Researcher: The target is a CdiI immunity protein domain-containing protein from Burkholderiaceae, and the site spans helices and nearby loops.

Target sequence: MIYEKYYPAMEHFFHIYFGQDFDLFGDSIQEIVECYKNDAPRQYPELTREIDAYRKEHPNDLAVAFKEKYLCAFSPEPDGYTIVTFLDEVQRLLRE

Starting minibinder, 63 residues: MTRKQRVLLTYRLSRELGMSEEDIEAILEAITDPEEAQELLRIADEDFEEFRELIEEILAEAQ

Co-folded model of the target and the binder:
Amino acid sequence: MIYEKYYPAMEHFFHIYFGQDFDLFGDSIQEIVECYKNDAPRQYPELTREIDAYRKEHPNDLAVAFKEKYLCAFSPEPDGYTIVTFLDEVQRLLRE
Amino acid sequence: MTRKQRVLLTYRLSRELGMSEEDIEAILEAITDPEEAQELLRIADEDFEEFRELIEEILAEAQ
Repeated sequence: MIYEKYYPAMEHFFHIYFGQDFDLFGDSIQEIVECYKNDAPRQYPELTREIDAYRKEHPNDLAVAFKEKYLCAFSPEPDGYTIVTFLDEVQRLLRE
Repeated sequence: MTRKQRVLLTYRLSRELGMSEEDIEAILEAITDPEEAQELLRIADEDFEEFRELIEEILAEAQ
């Protein structure tokens, strides 16, 4: 593929809110997502749509593709999440 | 501005506006009031073109 689809809301959210400074935004996945929803009330519905589209485009390689591109600093495994269940929890929190 | 605001503004300026590190630092030094920083971040979410215009004005005055 010459060009990979661009997901700007995913890039913003995961690189910043789950980046090296993630503890500035909260002490749990829930707190971090709530912080983001308060910071970006216009953007977070678009984030939900982007994650849905991304999962449809990666039906068989979601965990590997997502972690490689979007989770450089945060590791969900110590908290008991796989990449897939981490995304499930983030999407659940975004929809609340 | 707070550390959270600095991180968020830096991202908008670098990744979304494509600004140089020199220009970003000039803008961040010009925006010291947390209330002003918060309003700019709100505008960046609501109307990105307005945000761009305001940032360009701030940079022009800082130069």

How do they meet?

Modeller: All the structures and binding effects here come from computed predictions, not laboratory measurements. On the binder's first helix, K4 lies against target F25 and C35 and forms a salt bridge with target D39. Binder V7 touches target I16, binder L8 meets target Y17 and F25, binder Y11 rests on target H12 and I16, and binder R15 pairs with target E11. On the third helix, binder D45 sits against target A40 and R42 and hydrogen-bonds to the backbone of R42 and Q43.

Researcher: How would the binder mutations L8E, Y11R and R12T together change the interaction?

Modeller: They would weaken it greatly, according to the prediction. The variant has no reliable placement on the target. Charges replace two packing residues, a plausible cause, but binder R12, which only grazes target H12 and Q43, changes too, so the effects can't be separated.

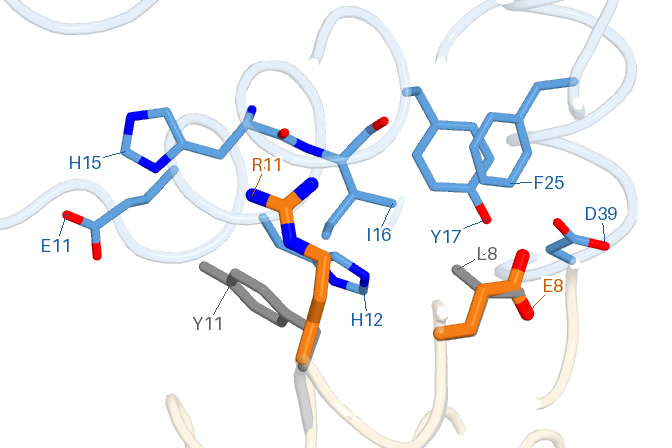
Y11R and L8E laid onto the earlier design's pose near target H12, I16, Y17 and F25, with old side chains gray, new ones orange and target residues blue. Here and below, any dashes link polar atoms that lie close in one sampled model; the text counts only contacts that most of the models share.

Researcher: Does L8H alone leave affinity intact?

Modeller: No, predicted affinity drops sharply, and no convincing complex forms. Leucine offers a hydrocarbon surface to the rings of target Y17 and F25, and the more polar histidine probably suits that patch poorly.

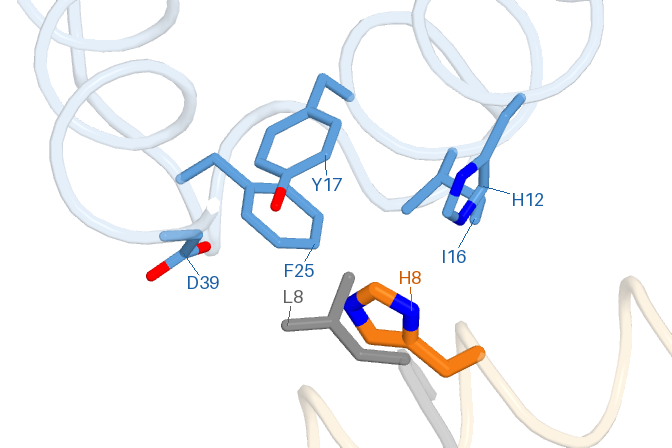
L8H beside target I16, Y17 and F25.

Researcher: Could you check whether D45Q gives the target a stronger partner?

Modeller: No, a weaker one is predicted, with an uncertain pose, so the starting design stays. Glutamine is longer and neutral, and may not meet the backbone of target R42 and Q43 as aspartate does.

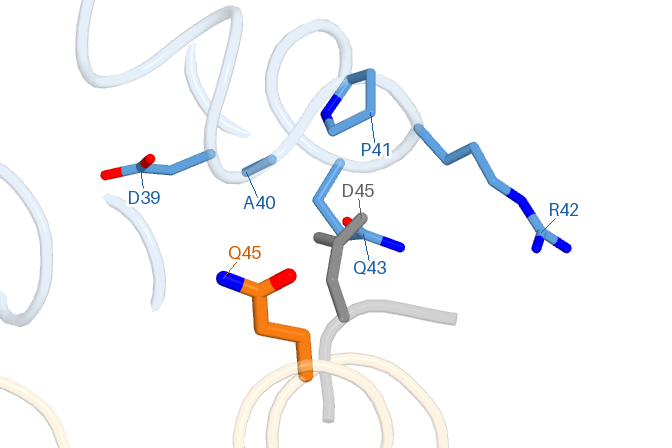
D45Q beside target A40, R42 and Q43.

Researcher: How would R12Y change the interaction?

Modeller: It is predicted to strengthen it. Where arginine on the first helix hardly reaches the target, tyrosine leans on target H12 and hydrogen-bonds to Q43. Binder D45 also gains a hydrogen bond to target Q43. A ring with a polar tip seems to suit this spot, and R12Y joins the best design so far, on which each new variant is built and judged.

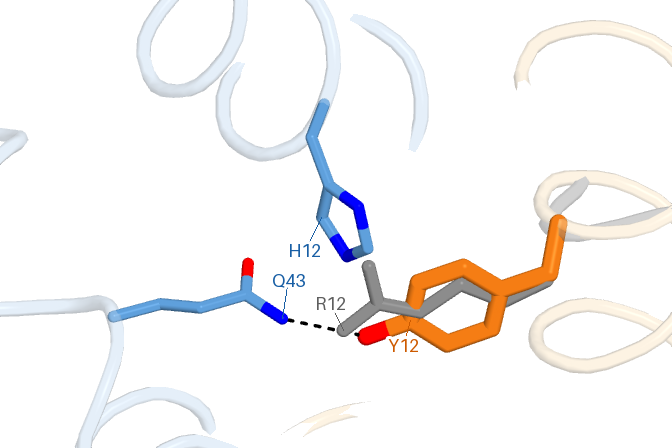
R12Y with target H12 and Q43.

Researcher: Does L8I leave affinity intact?

Modeller: Predicted affinity actually increases, so L8I is kept. Isoleucine gives up target Y17 but holds F25, while binder V7 gains contact with target D21 and F25. The side chain stays hydrophobic but branches nearer the backbone, which may let the helix settle more snugly.

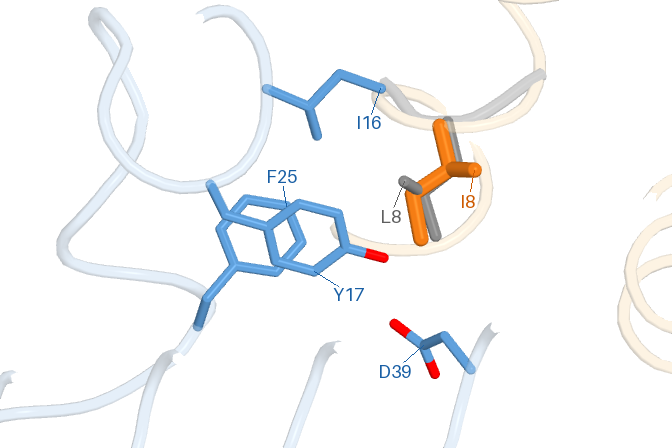
L8I among target I16, Y17 and F25.

Researcher: Does Y11L give the target a stronger partner than the best design so far?

Modeller: No, a much weaker one in the prediction, with no dependable pose. Tyrosine covers target H12 and I16 and, in this design, hydrogen-bonds to the H12 backbone. Leucine has neither ring nor hydroxyl, suggesting that hydrophobicity alone is insufficient here.

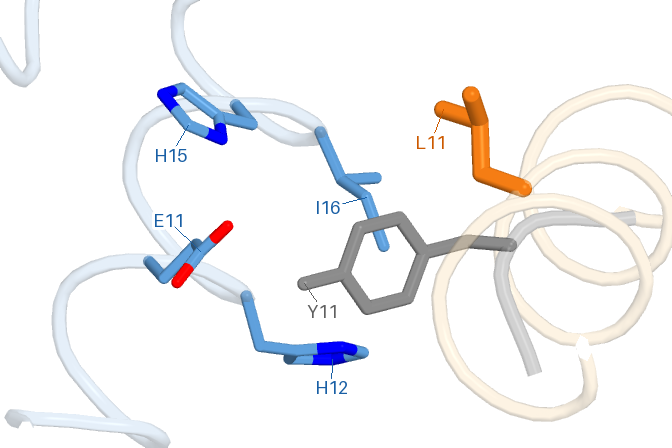
Y11L near target H12, H15 and I16.

Researcher: What would D45A do to the interaction?

Modeller: It would weaken the modelled interaction severely. Alanine's methyl group cannot hydrogen-bond to the target backbone and only brushes Q43, and binder Y12 loses its bond to that residue too. Binder I8 gains target I16, and binder E46 forms a salt bridge with target R42, but these evidently don't compensate.

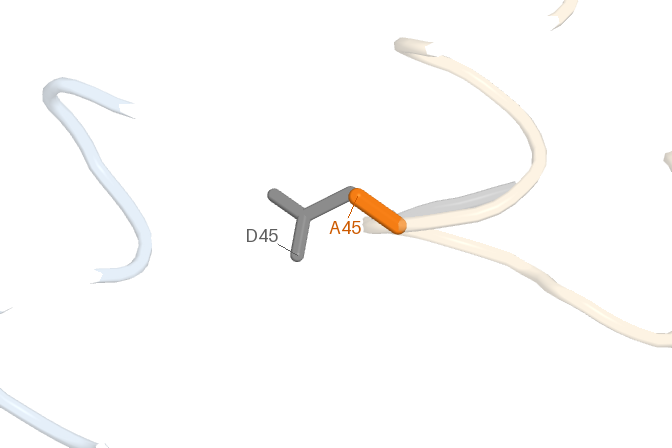
D45A, with the old binder laid onto the new pose and no target residue close enough to draw.

Researcher: Is affinity preserved with I8V and D45N?

Modeller: No, computed affinity falls steeply. Valine touches target I16 and F25, but asparagine merely skims target D39, A40 and Q43. The backbone hydrogen bonds disappear, as does the bond from binder Y12 to target Q43. The contacts point toward D45N, although the pair doesn't isolate it.

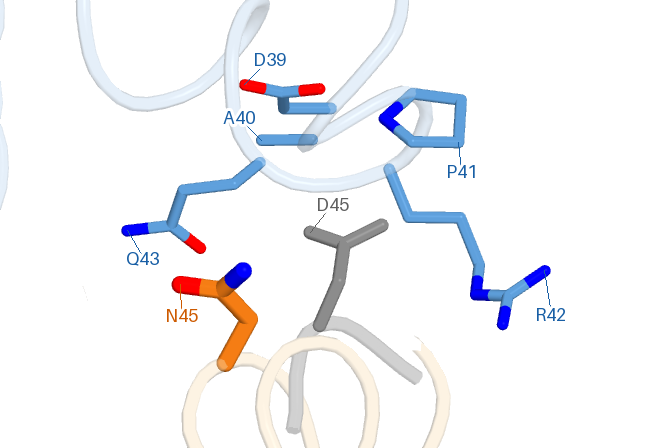
D45N alongside target D39, A40, R42 and Q43.

Researcher: Do E46D and E61A make a stronger partner?

Modeller: Yes, a stronger one is predicted, and both carry forward. On the third helix, binder E46 simply lies against target R42, whereas the shorter aspartate forms a salt bridge with it. Binder position 61, on the fourth helix, has no lasting target contact either way. The charge pair is a plausible explanation, but E61A could contribute.

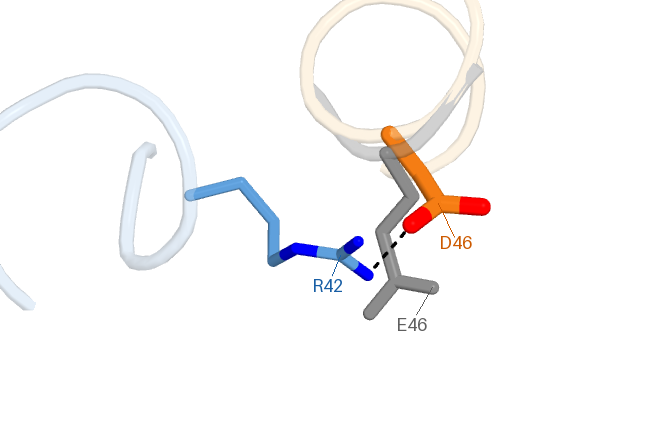
E46D next to target R42.

Researcher: How would R3K change the interaction?

Modeller: It likely wouldn't change it, as the predictions are about equal. Both long, positive side chains reach from the first helix to rest on target L24. The best design so far keeps arginine.

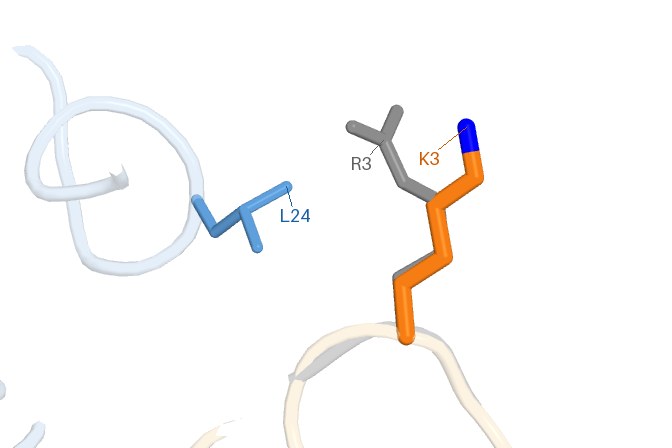
R3K next to target L24.

Researcher: Does E16R leave affinity intact?

Modeller: No, predicted affinity drops a long way. Binder E16, on the first helix, hydrogen-bonds to target H12, while arginine only grazes target Y6. Binder Y11 gains a bond to the target's H12 backbone without rescuing the variant. That histidine may prefer an acceptor such as carboxylate to a positive donor.

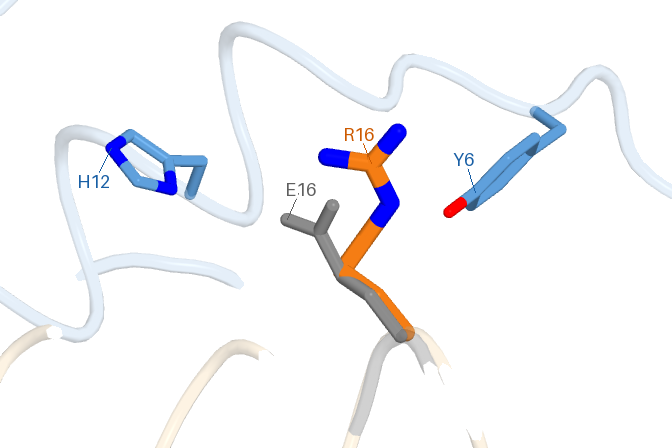
E16R with target Y6 and H12.

Researcher: Would D45K with D46N give the target a stronger partner?

Modeller: No, a far weaker one is expected, and its placement is unresolved. The variant removes both the aspartate that holds the backbone of target R42 and Q43 and the one that pairs with the R42 side chain. Lysine might also repel that arginine, though each mutation's share is unknown.

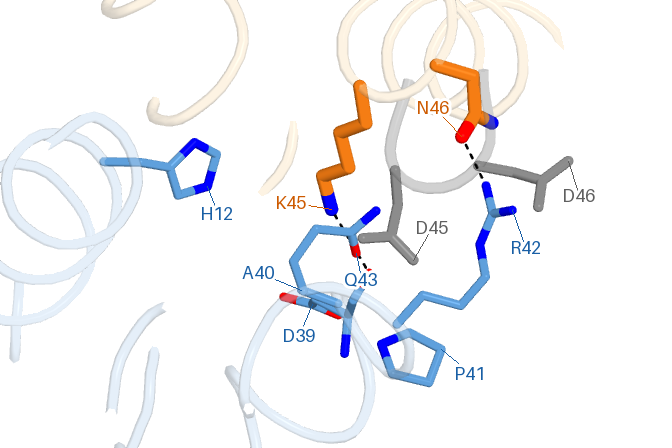
D45K and D46N near target A40, R42 and Q43.

Researcher: How would R3K, A26L and E50L together affect the interaction?

Modeller: They would strengthen it in the prediction, and all three are kept. The contacts don't explain why. Binder K3 touches target L24 as arginine does, and binder positions 26 and 50, on the second and fourth helices, make no consistent target contact before or after. R3K alone is about neutral, which hints at an indirect effect of one or both leucines.

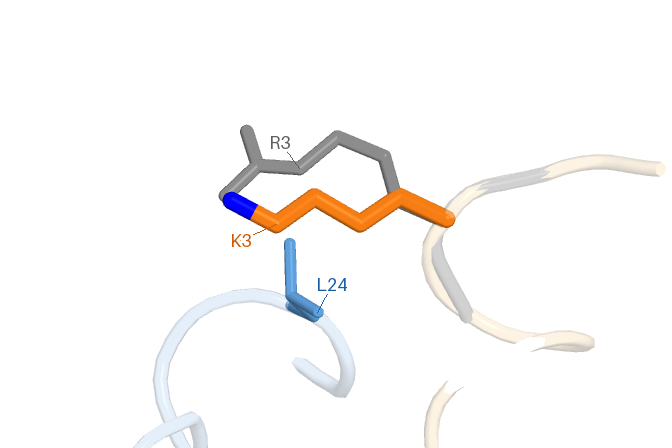
R3K beside target L24.

Researcher: Does affinity hold with E16Q and D45A?

Modeller: No, modelled affinity falls heavily, and no trustworthy pose emerges. The acid bonded to target H12 and the acid bonded to target R42 and Q43 are both replaced. D45A is very damaging on its own, so this says little about glutamine at binder position 16.

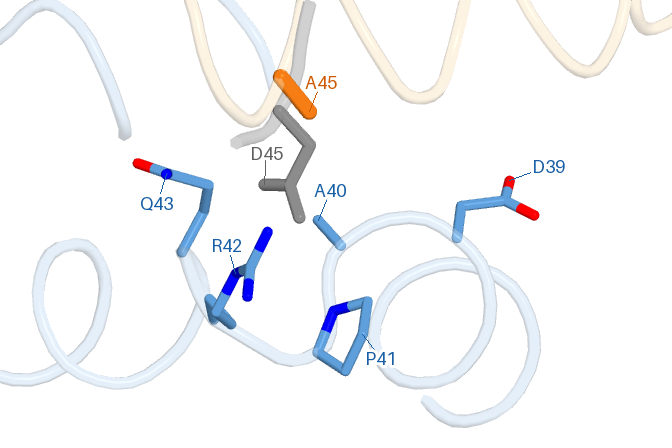
D45A near target A40, R42 and Q43.

Researcher: Can you check whether Y12A and E39R make a stronger partner than the best design so far?

Modeller: Yes, the predicted partner is stronger, and both mutations stay. Alanine gives up tyrosine's contacts with target H12 and Q43, while binder E16 now nestles against target H12. Binder position 39, on the third helix, has no persistent target contact in either form. The smaller residue may make room for E16, but neither mutation can be credited alone.

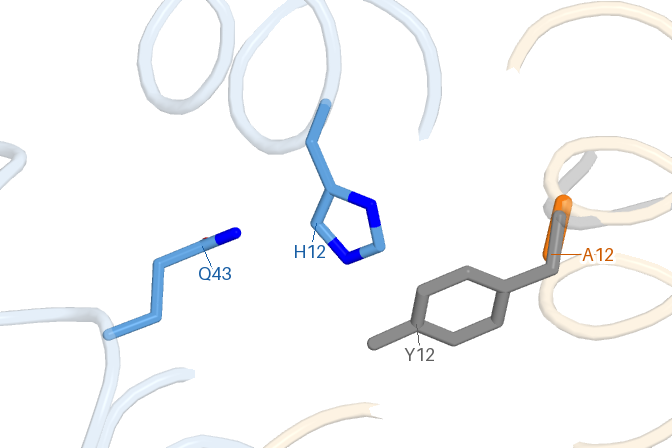
Y12A with target H12 and Q43.

Researcher: How would Y11R by itself change the interaction?

Modeller: It is predicted to weaken it greatly. Tyrosine now lies across target H15 and I16 and hydrogen-bonds to H15 and the E11 backbone. Arginine retains only the I16 contact. Binder K4 picks up target L24 and binder R15 picks up target H15, but apparently neither replaces the ring and its hydroxyl.

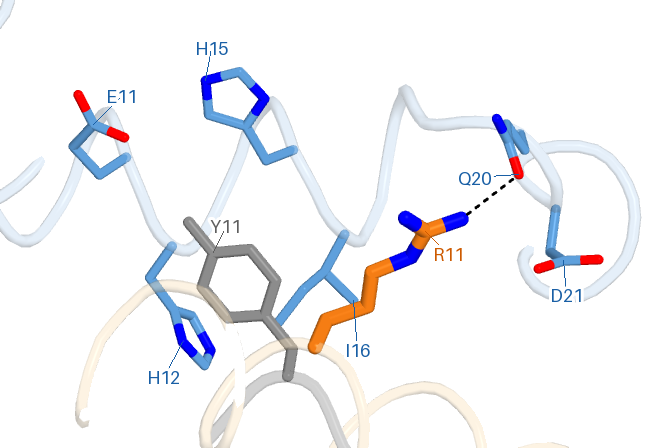
Y11R among target E11, H12, H15 and I16.

Researcher: Does D45E leave affinity intact?

Modeller: No, predicted affinity drops. Glutamate still touches target A40 but loses the backbone bonds to R42 and Q43, and binder E16 loses its packing against target H12. The charge is unchanged, so the extra methylene probably puts the carboxylate out of position.

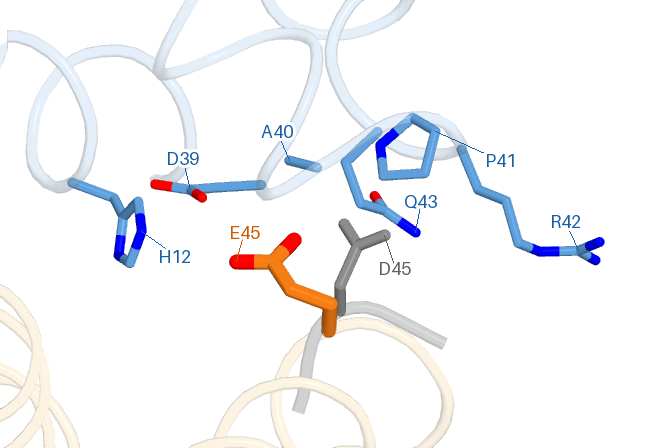
D45E with target H12, A40, R42 and Q43.

Researcher: Does E16N give the target a stronger partner?

Modeller: No, a much weaker one is computed. Glutamate both touches and hydrogen-bonds to target H12, whereas asparagine keeps no stable contact, and binder I8 also loses target I16. The shorter, neutral side chain may lack the reach, the charge or both.

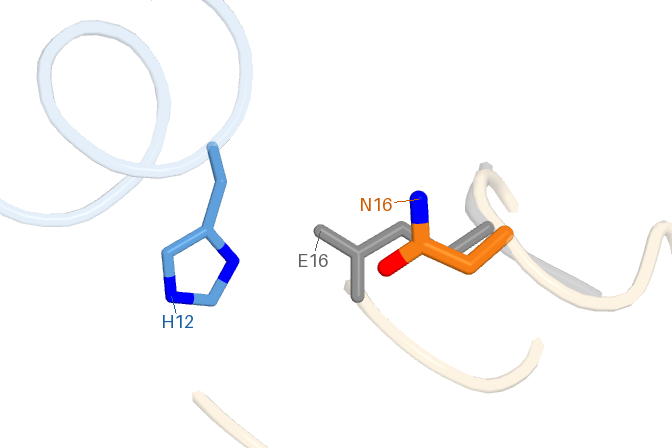
E16N beside target H12.

Researcher: Which design is best overall?

Modeller: The one carrying R3K, L8I, R12A, A26L, E39R, E46D, E50L and E61A. It is predicted to bind far better than the start, with a confidently modelled interface.

Its sequence: MTKKQRVILTYALSRELGMSEEDIELILEAITDPEEAQRLLRIADDDFELFRELIEEILAAAQ

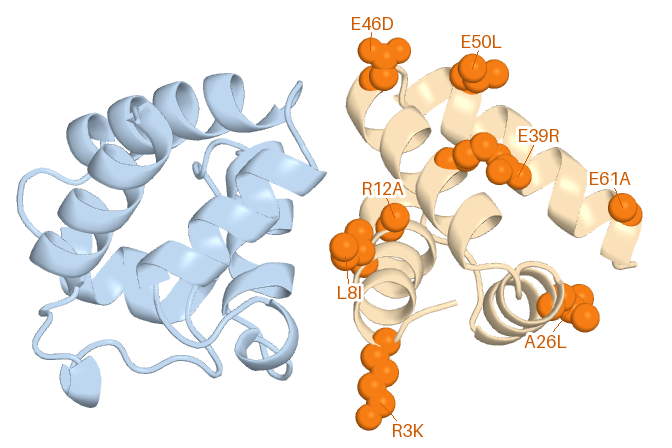
The whole final complex, with the target pale blue, the binder pale orange and side chains that differ from the start as orange spheres.

Researcher: What does this target want from a binder?

Modeller: The predictions favor a first helix that packs closely around target I16, L24 and F25. Binder K3 meets target L24, and binder K4 lies on target F25 and C35 while pairing with D39. The branched hydrophobic residues V7 and I8 of the binder both cover target F25. Further along, the binder does best with tyrosine at 11, for packing and hydrogen bonding at target H15, and glutamate at 16, for target H12. Binder position 12 can be small, at least alongside R39.

On the third helix, the predictions favor two short acids: binder D45 for the backbone of target R42 and Q43, and binder D46 for the charge of R42. They argue against polar or charged residues at binder position 8, leucine or arginine at 11, and arginine or asparagine at 16. At binder position 45, both length and charge appear to matter, so even glutamate is best avoided.